Engineer: Which surface of the target does this nanobody cover?

Analyst: The target is a helix-turn-helix transcriptional regulator from Vibrio, and the surface in question is a helical face with neighboring loops and strands. All structures and binding effects here are computed predictions, not experimental measurements.

Engineer: The target sequence is: MDRFLKISAVPNHLAISKPTLYRWIAQGKFISPIVFGGNTSIIKESELKEYMSRVVAGENRQTITADIEMKRTKKLLAATH

The starting nanobody is: EVQLVESGGGLVQPGRSLTLSCAASGFTISGRFNGWYRQAPGKQRELVAAITRFGTNYADSVKGRFTISRDNAKNSIYLQMNSLRPEDTALYYCAASPAGVYELGYWGQGTQVTVSS

Co-folded model of the target and the binder:
Amino acid sequence: MDRFLKISAVPNHLAISKPTLYRWIAQGKFISPIVFGGNTSIIKESELKEYMSRVVAGENRQTITADIEMKRTKKLLAATH
Amino acid sequence: EVQLVESGGGLVQPGRSLTLSCAASGFTISGRFNGWYRQAPGKQRELVAAITRFGTNYADSVKGRFTISRDNAKNSIYLQMNSLRPEDTALYYCAASPAGVYELGYWGQGTQVTVSS
């Protein structure tokens, strides 16, 4: 089972400011959080790990972000009925 | 009050076209995952078309025939359905939800599409 991280915890994990994180999200340079109900927004730990490993490998952040978010959609389209 | 209202369904012959509309009120659809789902008799609900900030995606069964679009000024989502087949018969739902988390979204009441000769 995948773990969820609150978006509010992500700046500390990345050693960046909260305004920087939201600027990156708006620029398509970081993955969008998922609304988990109420006012809670989360990131899947597996998605964050993929993102960070690909950044370390030198891949373009906008490309990584697009790939991860499009996989979310493809998984929904492939869900069993 | 948050509301999604689907319209445009009906009875059509195979090979014909329909355009479904979904009007959203009480929230803004831009920047969210938006999708069209359908549920045929005896089947589970399935996502057939989705639009995100990075583009659109379609189920293989409708690719090339259906087109999802979004009009942010009218806060509305559309599904253009071409070359309709009897297997497209279903109750079609508009949804707005975060990508990857189906049950956290908003849903309409559905609009019926029936394709038969």

Numbering runs sequentially along each chain, and mutations are always in the binder. What does serine in place of Gly100 do?

Analyst: It scores level with the start, which remains the reference, our best design so far. Neither has a reliable modelled pose, so this CDR3 mutation has no contacts to interpret.

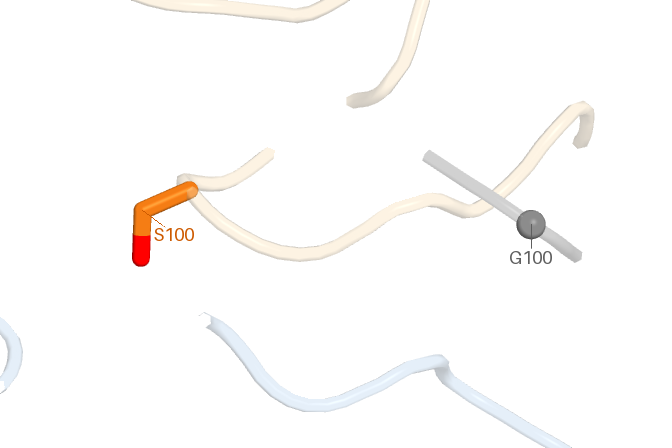
Serine in place of Gly100, with old side chains gray, new ones orange and target residues blue, though none is close enough to appear here. Dashes in these pictures mark polar contacts in a single prediction; the text follows the consensus of the predictions, so the two can differ.

Engineer: And methionine in place of Phe54, in CDR2?

Analyst: That is predicted to be harmful. A flexible chain replaces an aromatic ring, but without a dependable pose the cause is unclear.

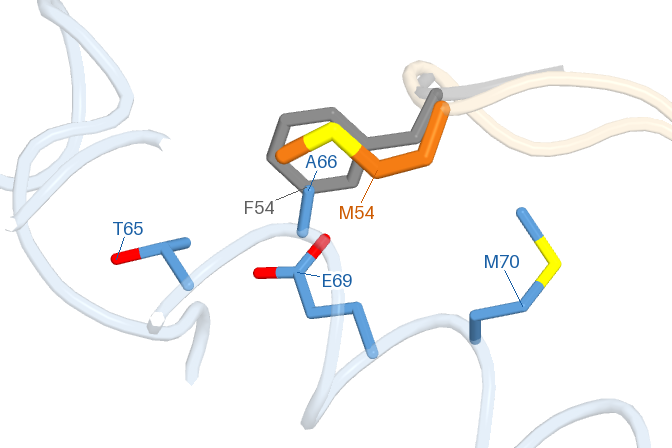
Methionine in place of Phe54, near target Thr65, Ala66, Glu69 and Met70.

Engineer: Proline in place of Arg53, with phenylalanine in place of Leu104?

Analyst: The variant scores below the reference. CDR2 loses a charge and CDR3 gains a ring, but the placement remains too uncertain to explain the result.

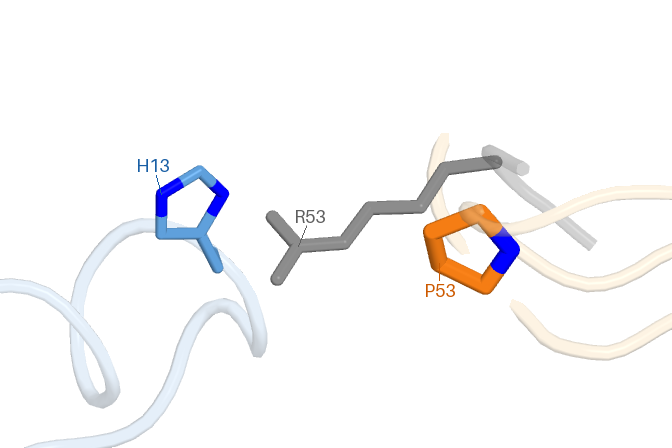
Proline in place of Arg53, near target His13.

Engineer: Tyrosine in place of Phe54, with proline in place of Gly100?

Analyst: This pair is also predicted to be harmful. It adds a hydroxyl and stiffens CDR3, again without trustworthy contacts.

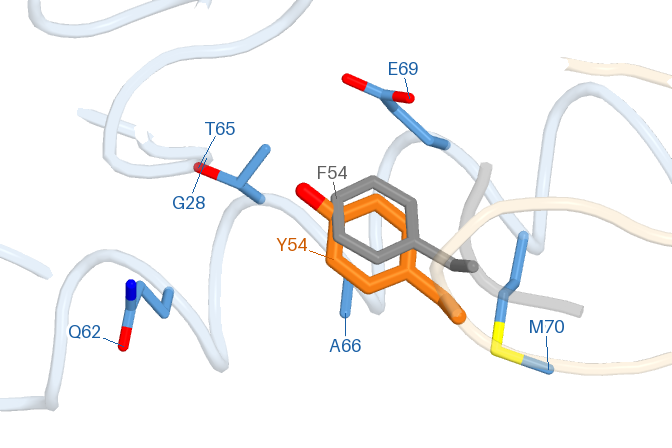
Tyrosine in place of Phe54, near target Gly28, Glu69 and Met70.

Engineer: What about phenylalanine in place of Tyr102, in CDR3?

Analyst: It is predicted to be helpful and becomes the reference. A credible pose emerges, with Phe102 against target Arg72 and its backbone hydrogen-bonded to that of target Pro33. Only a hydroxyl is removed, suggesting this site prefers a nonpolar ring.

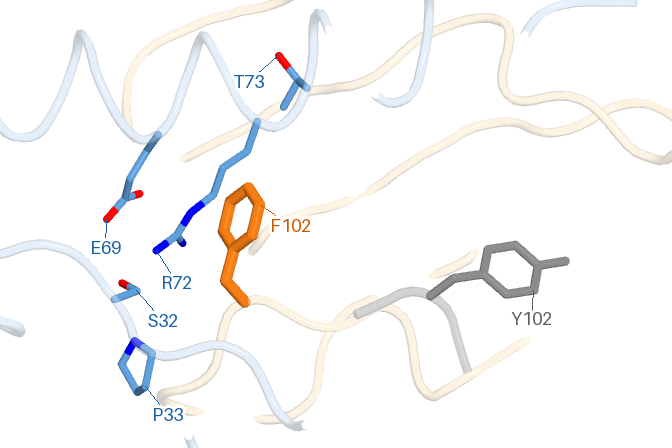
Phenylalanine in place of Tyr102, near target Pro33 and Arg72.

Engineer: Leucine in place of Phe54?

Analyst: That scores far below the new reference. Phe54 lies against Thr65, Ala66, Glu69 and Met70 on the target helix, and with leucine the pose becomes uncertain. Hydrophobicity alone seems insufficient; the broad, flat ring probably matters.

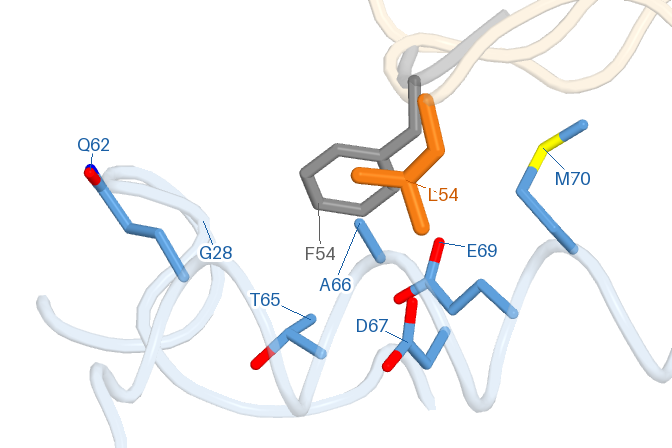
Leucine in place of Phe54, near target Thr65, Ala66, Glu69 and Met70.

Engineer: Tryptophan in place of Tyr58, in CDR2?

Analyst: It is predicted to be harmless but no gain, so it is not kept. Either ring only grazes target Leu77, suggesting a peripheral position, although binder Phe102 picks up contact with target Leu76.

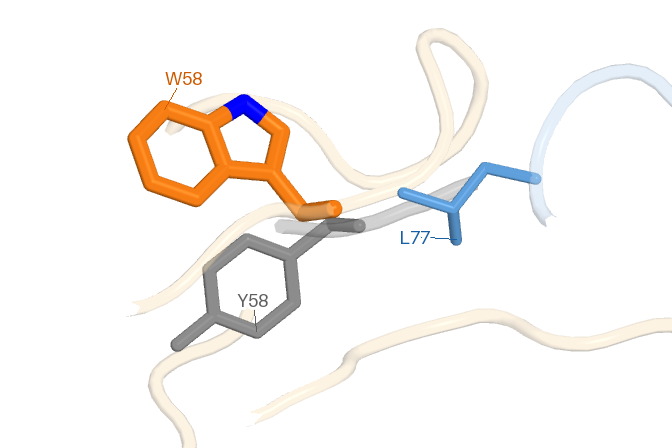
Tryptophan in place of Tyr58, near target Leu77.

Engineer: Tyrosine in place of Phe54, glycine in place of Asn57 and alanine in place of Tyr58?

Analyst: Together they are predicted to be very harmful, leaving no reliable pose. In the reference, Asn57 hydrogen-bonds to target Thr73 and the Met70 backbone and rests on Leu77. Glycine has no side chain to do this, though the other mutations may share the blame.

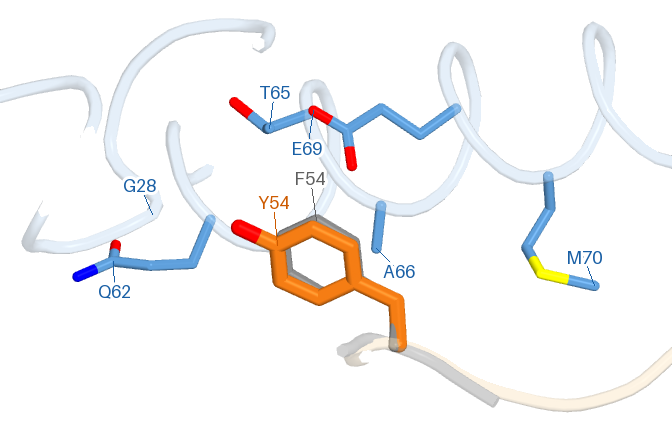
Tyrosine in place of Phe54, near target Thr65, Ala66, Glu69 and Met70.

Engineer: Lysine in place of Val101, in CDR3?

Analyst: This scores above the reference and is carried forward. Lysine keeps valine's contact with target Val35 and adds a hydrogen bond to target Ser41. Its long hydrocarbon stem and polar tip plausibly suit these strand residues.

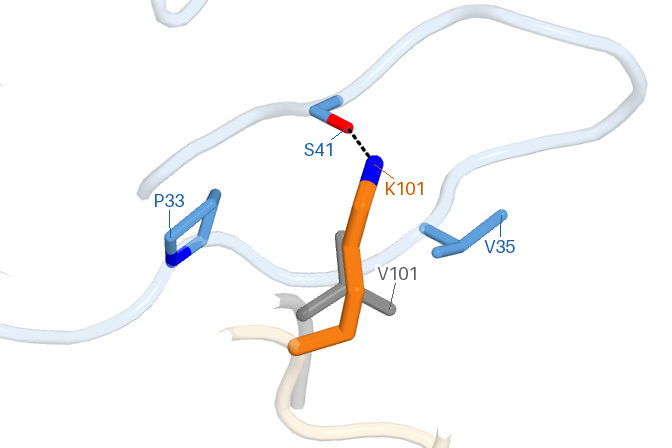
Lysine in place of Val101, near target Pro33, Val35 and Ser41.

Engineer: Methionine in place of Asn34, with glutamine in place of Gly105?

Analyst: The pair is predicted to be very helpful, and both stay. CDR1 position 34 has no persistent target contact either way, and Gln105 in CDR3 only brushes target Val35. Binder Phe102 gains packing against target Ile34 and Thr73, while binder Phe33, Asn57 and Lys101 lose some. The loops may settle differently, but the contacts do not explain so large a gain.

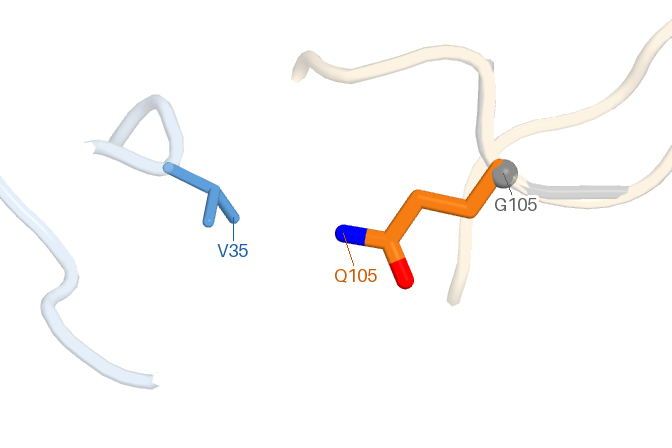
Glutamine in place of Gly105, near target Val35.

Engineer: Asparagine in place of Thr52, tyrosine in place of Lys101 and phenylalanine in place of Glu103?

Analyst: That variant scores far below the reference. Positions 52 and 103 loosen from target Met70 and Val35, respectively. Where Lys101 skims the strands, Tyr101 lies on target Arg72 and Leu76, perhaps competing with binder Phe102, which loses its backbone bond to target Pro33. Binder Asn57 also loses its bond to target Thr73.

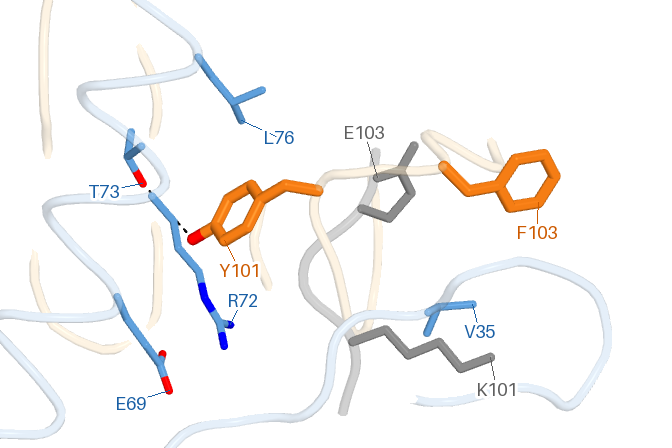
Tyrosine in place of Lys101 and phenylalanine in place of Glu103, near target Val35, Arg72 and Leu76.

Engineer: Serine in place of Phe54, lysine in place of Gly55 and valine in place of Gly100?

Analyst: They are predicted to be very harmful, and the placement becomes doubtful. Losing the ring against the target helix is a likely contributor, but enlarging two glycines that scarcely reach the target could also strain the loops.

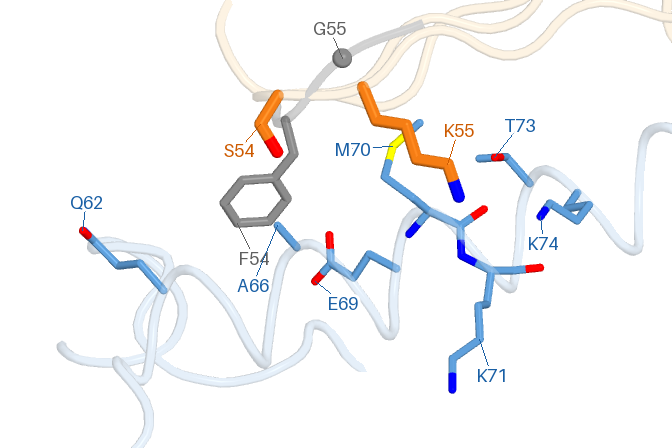
Serine in place of Phe54 and lysine in place of Gly55, near target Ala66, Glu69 and Met70.

Engineer: Leucine in place of Ile29, leucine in place of Phe33 and glycine in place of Glu103?

Analyst: This scores above the reference and replaces it. In CDR1, position 29 still makes no lasting contact, and position 33 trades packing on target Leu76 for a light touch on Thr73. Gly103 largely releases target Val35, while binder Pro98 and Lys101 settle onto it and Lys101 regains its bond to target Ser41. Glycine may give CDR3 room, but no variant isolates it.

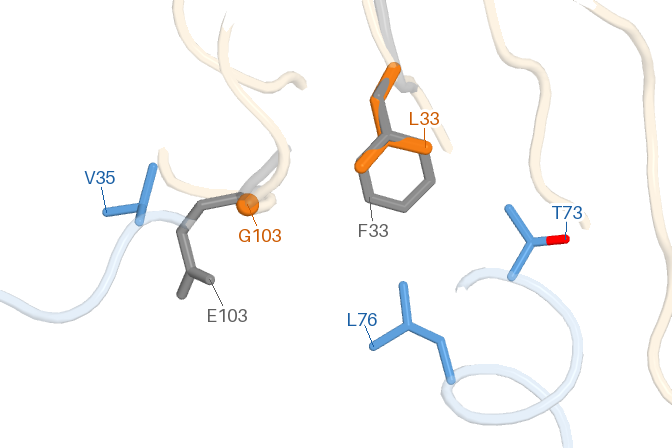
Leucine in place of Phe33 and glycine in place of Glu103, near target Val35, Thr73 and Leu76.

Engineer: Tyrosine in place of Phe102, with glutamate in place of Gly103?

Analyst: Restoring these is predicted to be very harmful. Tyr102 gains a hydrogen bond to the target's Glu69 backbone but loses the Val35 backbone bond and the Leu76 contact. Glu103 returns to target Val35 as binder Pro98 leaves it. The new bond apparently cannot make up for the disturbed backbone pairing.

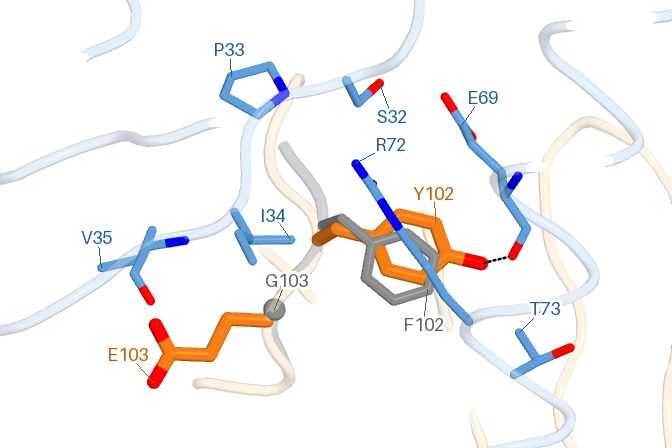
Tyrosine in place of Phe102 and glutamate in place of Gly103, near target Pro33, Val35 and Glu69.

Engineer: Asparagine in place of Thr52, with phenylalanine in place of Gly100?

Analyst: The variant scores about even with the reference, which stands. Asn52 swaps packing on target Met70 for a bond to Thr73, and Phe100 covers target Ile25 and Ala26, where glycine offers little. Losses may offset this: binder Asn57 gives up its bond to target Thr73, and binder Ala50 and Phe102 their packing there.

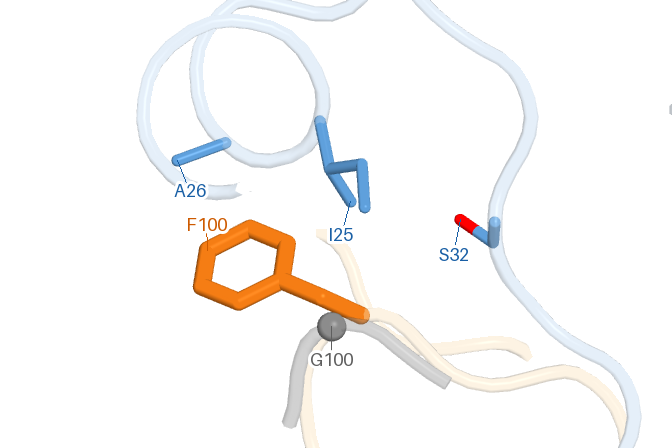
Phenylalanine in place of Gly100, near target Ile25, Ala26 and Ser32.

Engineer: Tyrosine in place of Leu33, isoleucine in place of Gly55 and asparagine in place of Lys101?

Analyst: These score far below the reference, with no dependable pose. Asparagine may be too short to span target Val35 and Ser41 as lysine does, and bulk at the lightly touching positions 33 and 55 could crowd the interface.

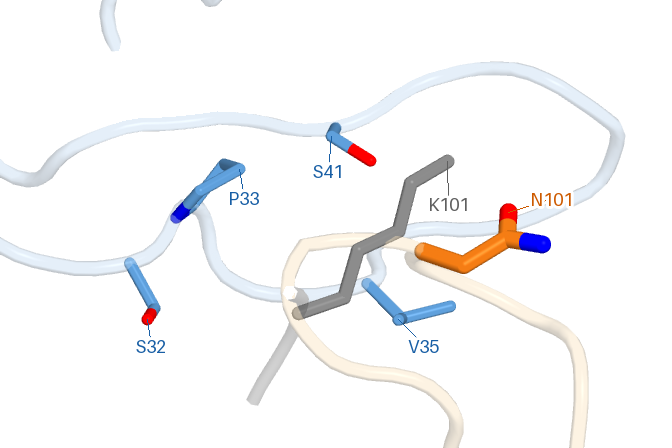
Asparagine in place of Lys101, near target Val35 and Ser41.

Engineer: Proline in place of Gly100, tyrosine in place of Lys101 and tyrosine in place of Phe102?

Analyst: The combination is predicted to be harmful. Pro100 gains contacts with target Tyr22, Ile25 and Ser32, and Tyr102 hydrogen-bonds to target Thr73. However, position 101 loses its bond to target Ser41, position 102 leaves target Leu76, and binder Pro98 leaves target Val35. The new contacts seem worth less than those displaced.

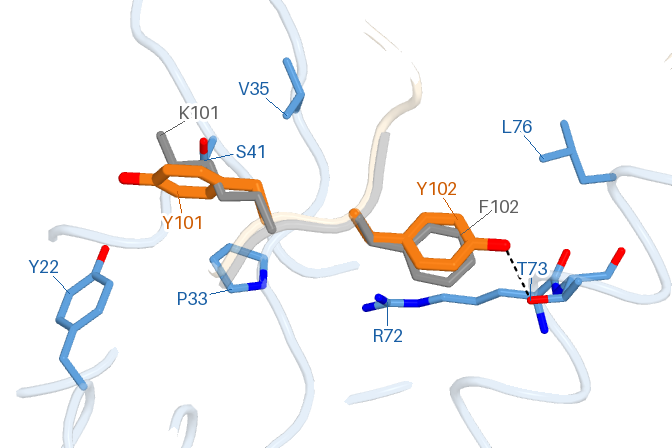
Tyrosine in place of both Lys101 and Phe102, near target Val35, Ser41, Arg72 and Thr73.

Engineer: Leucine in place of Arg53, leucine in place of Asn57 and glutamate in place of Phe102?

Analyst: That scores far below the reference, and the pose shifts. Arg53's polar contacts vanish, Leu57 lies on the target helix without the Thr73 hydrogen bond, and Glu102 merely grazes target Leu76, its backbone pairing gone. Each swap plausibly puts the wrong polarity at its site.

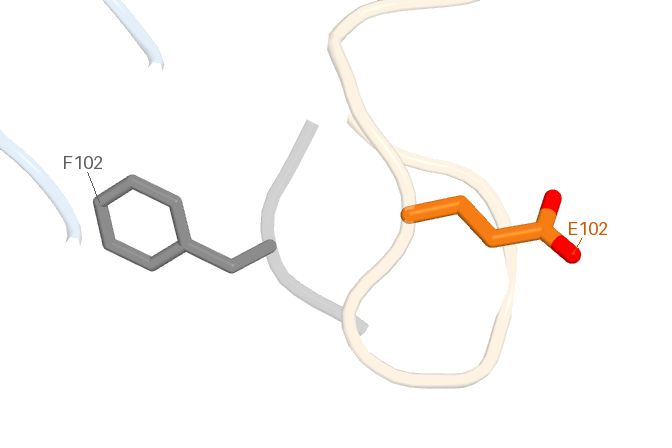
Glutamate in place of Phe102, with no target residue close enough to draw.

Engineer: And leucine in place of Arg53 alone?

Analyst: Even alone it is predicted to be very harmful, and no reliable pose remains. Arg53 forms a salt bridge with target Glu69 and hydrogen-bonds to target Ser32 and the backbones of Ile25 and Phe30. Leucine's side chain can do none of this, so that network is probably an anchor.

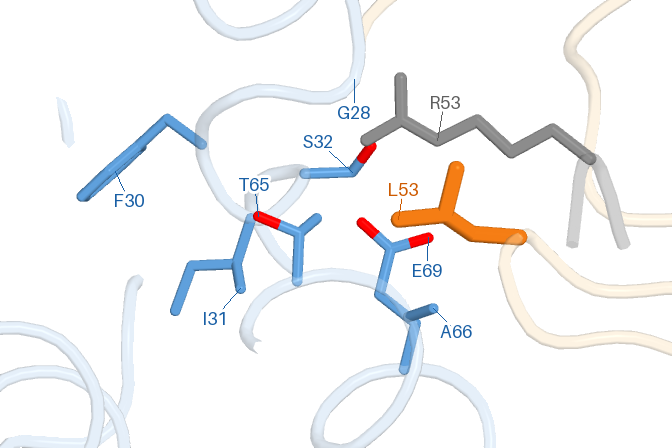
Leucine in place of Arg53, near target Phe30, Ser32 and Glu69.

Engineer: Which design is best overall?

Analyst: The one carrying Leu29, Leu33, Met34, Lys101, Phe102, Gly103 and Gln105 scores far above the start, with a confidently predicted interface. Its sequence is: EVQLVESGGGLVQPGRSLTLSCAASGFTLSGRLMGWYRQAPGKQRELVAAITRFGTNYADSVKGRFTISRDNAKNSIYLQMNSLRPEDTALYYCAASPAGKFGLQYWGQGTQVTVSS

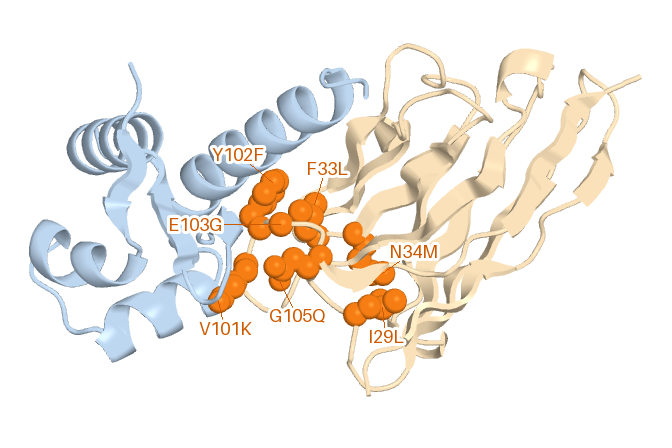
The whole final complex, target pale blue and binder pale orange, with side chains that differ from the start as orange spheres.

Engineer: So what does this target want from a binder?

Analyst: In CDR2, the predictions favor arginine at 53 for the polar site around target Glu69, phenylalanine at 54 against the helix, and a hydrogen-bonding asparagine at 57. In CDR3, they favor lysine at 101 reaching target Ser41, and phenylalanine at 102, with its ring on the helix and its backbone paired with target Pro33 and Val35. Binder Pro98 and Gln105 also cover Val35, while framework Gln44, Glu46 and Leu47 meet the target's C-terminal end. Met34, Gly103, Gln105 and the CDR1 leucines are supported only in combination.

The predictions argue against removing the charge at 53, replacing the ring at 54, making 102 more polar, or adding contacts at the expense of CDR3's backbone pairing.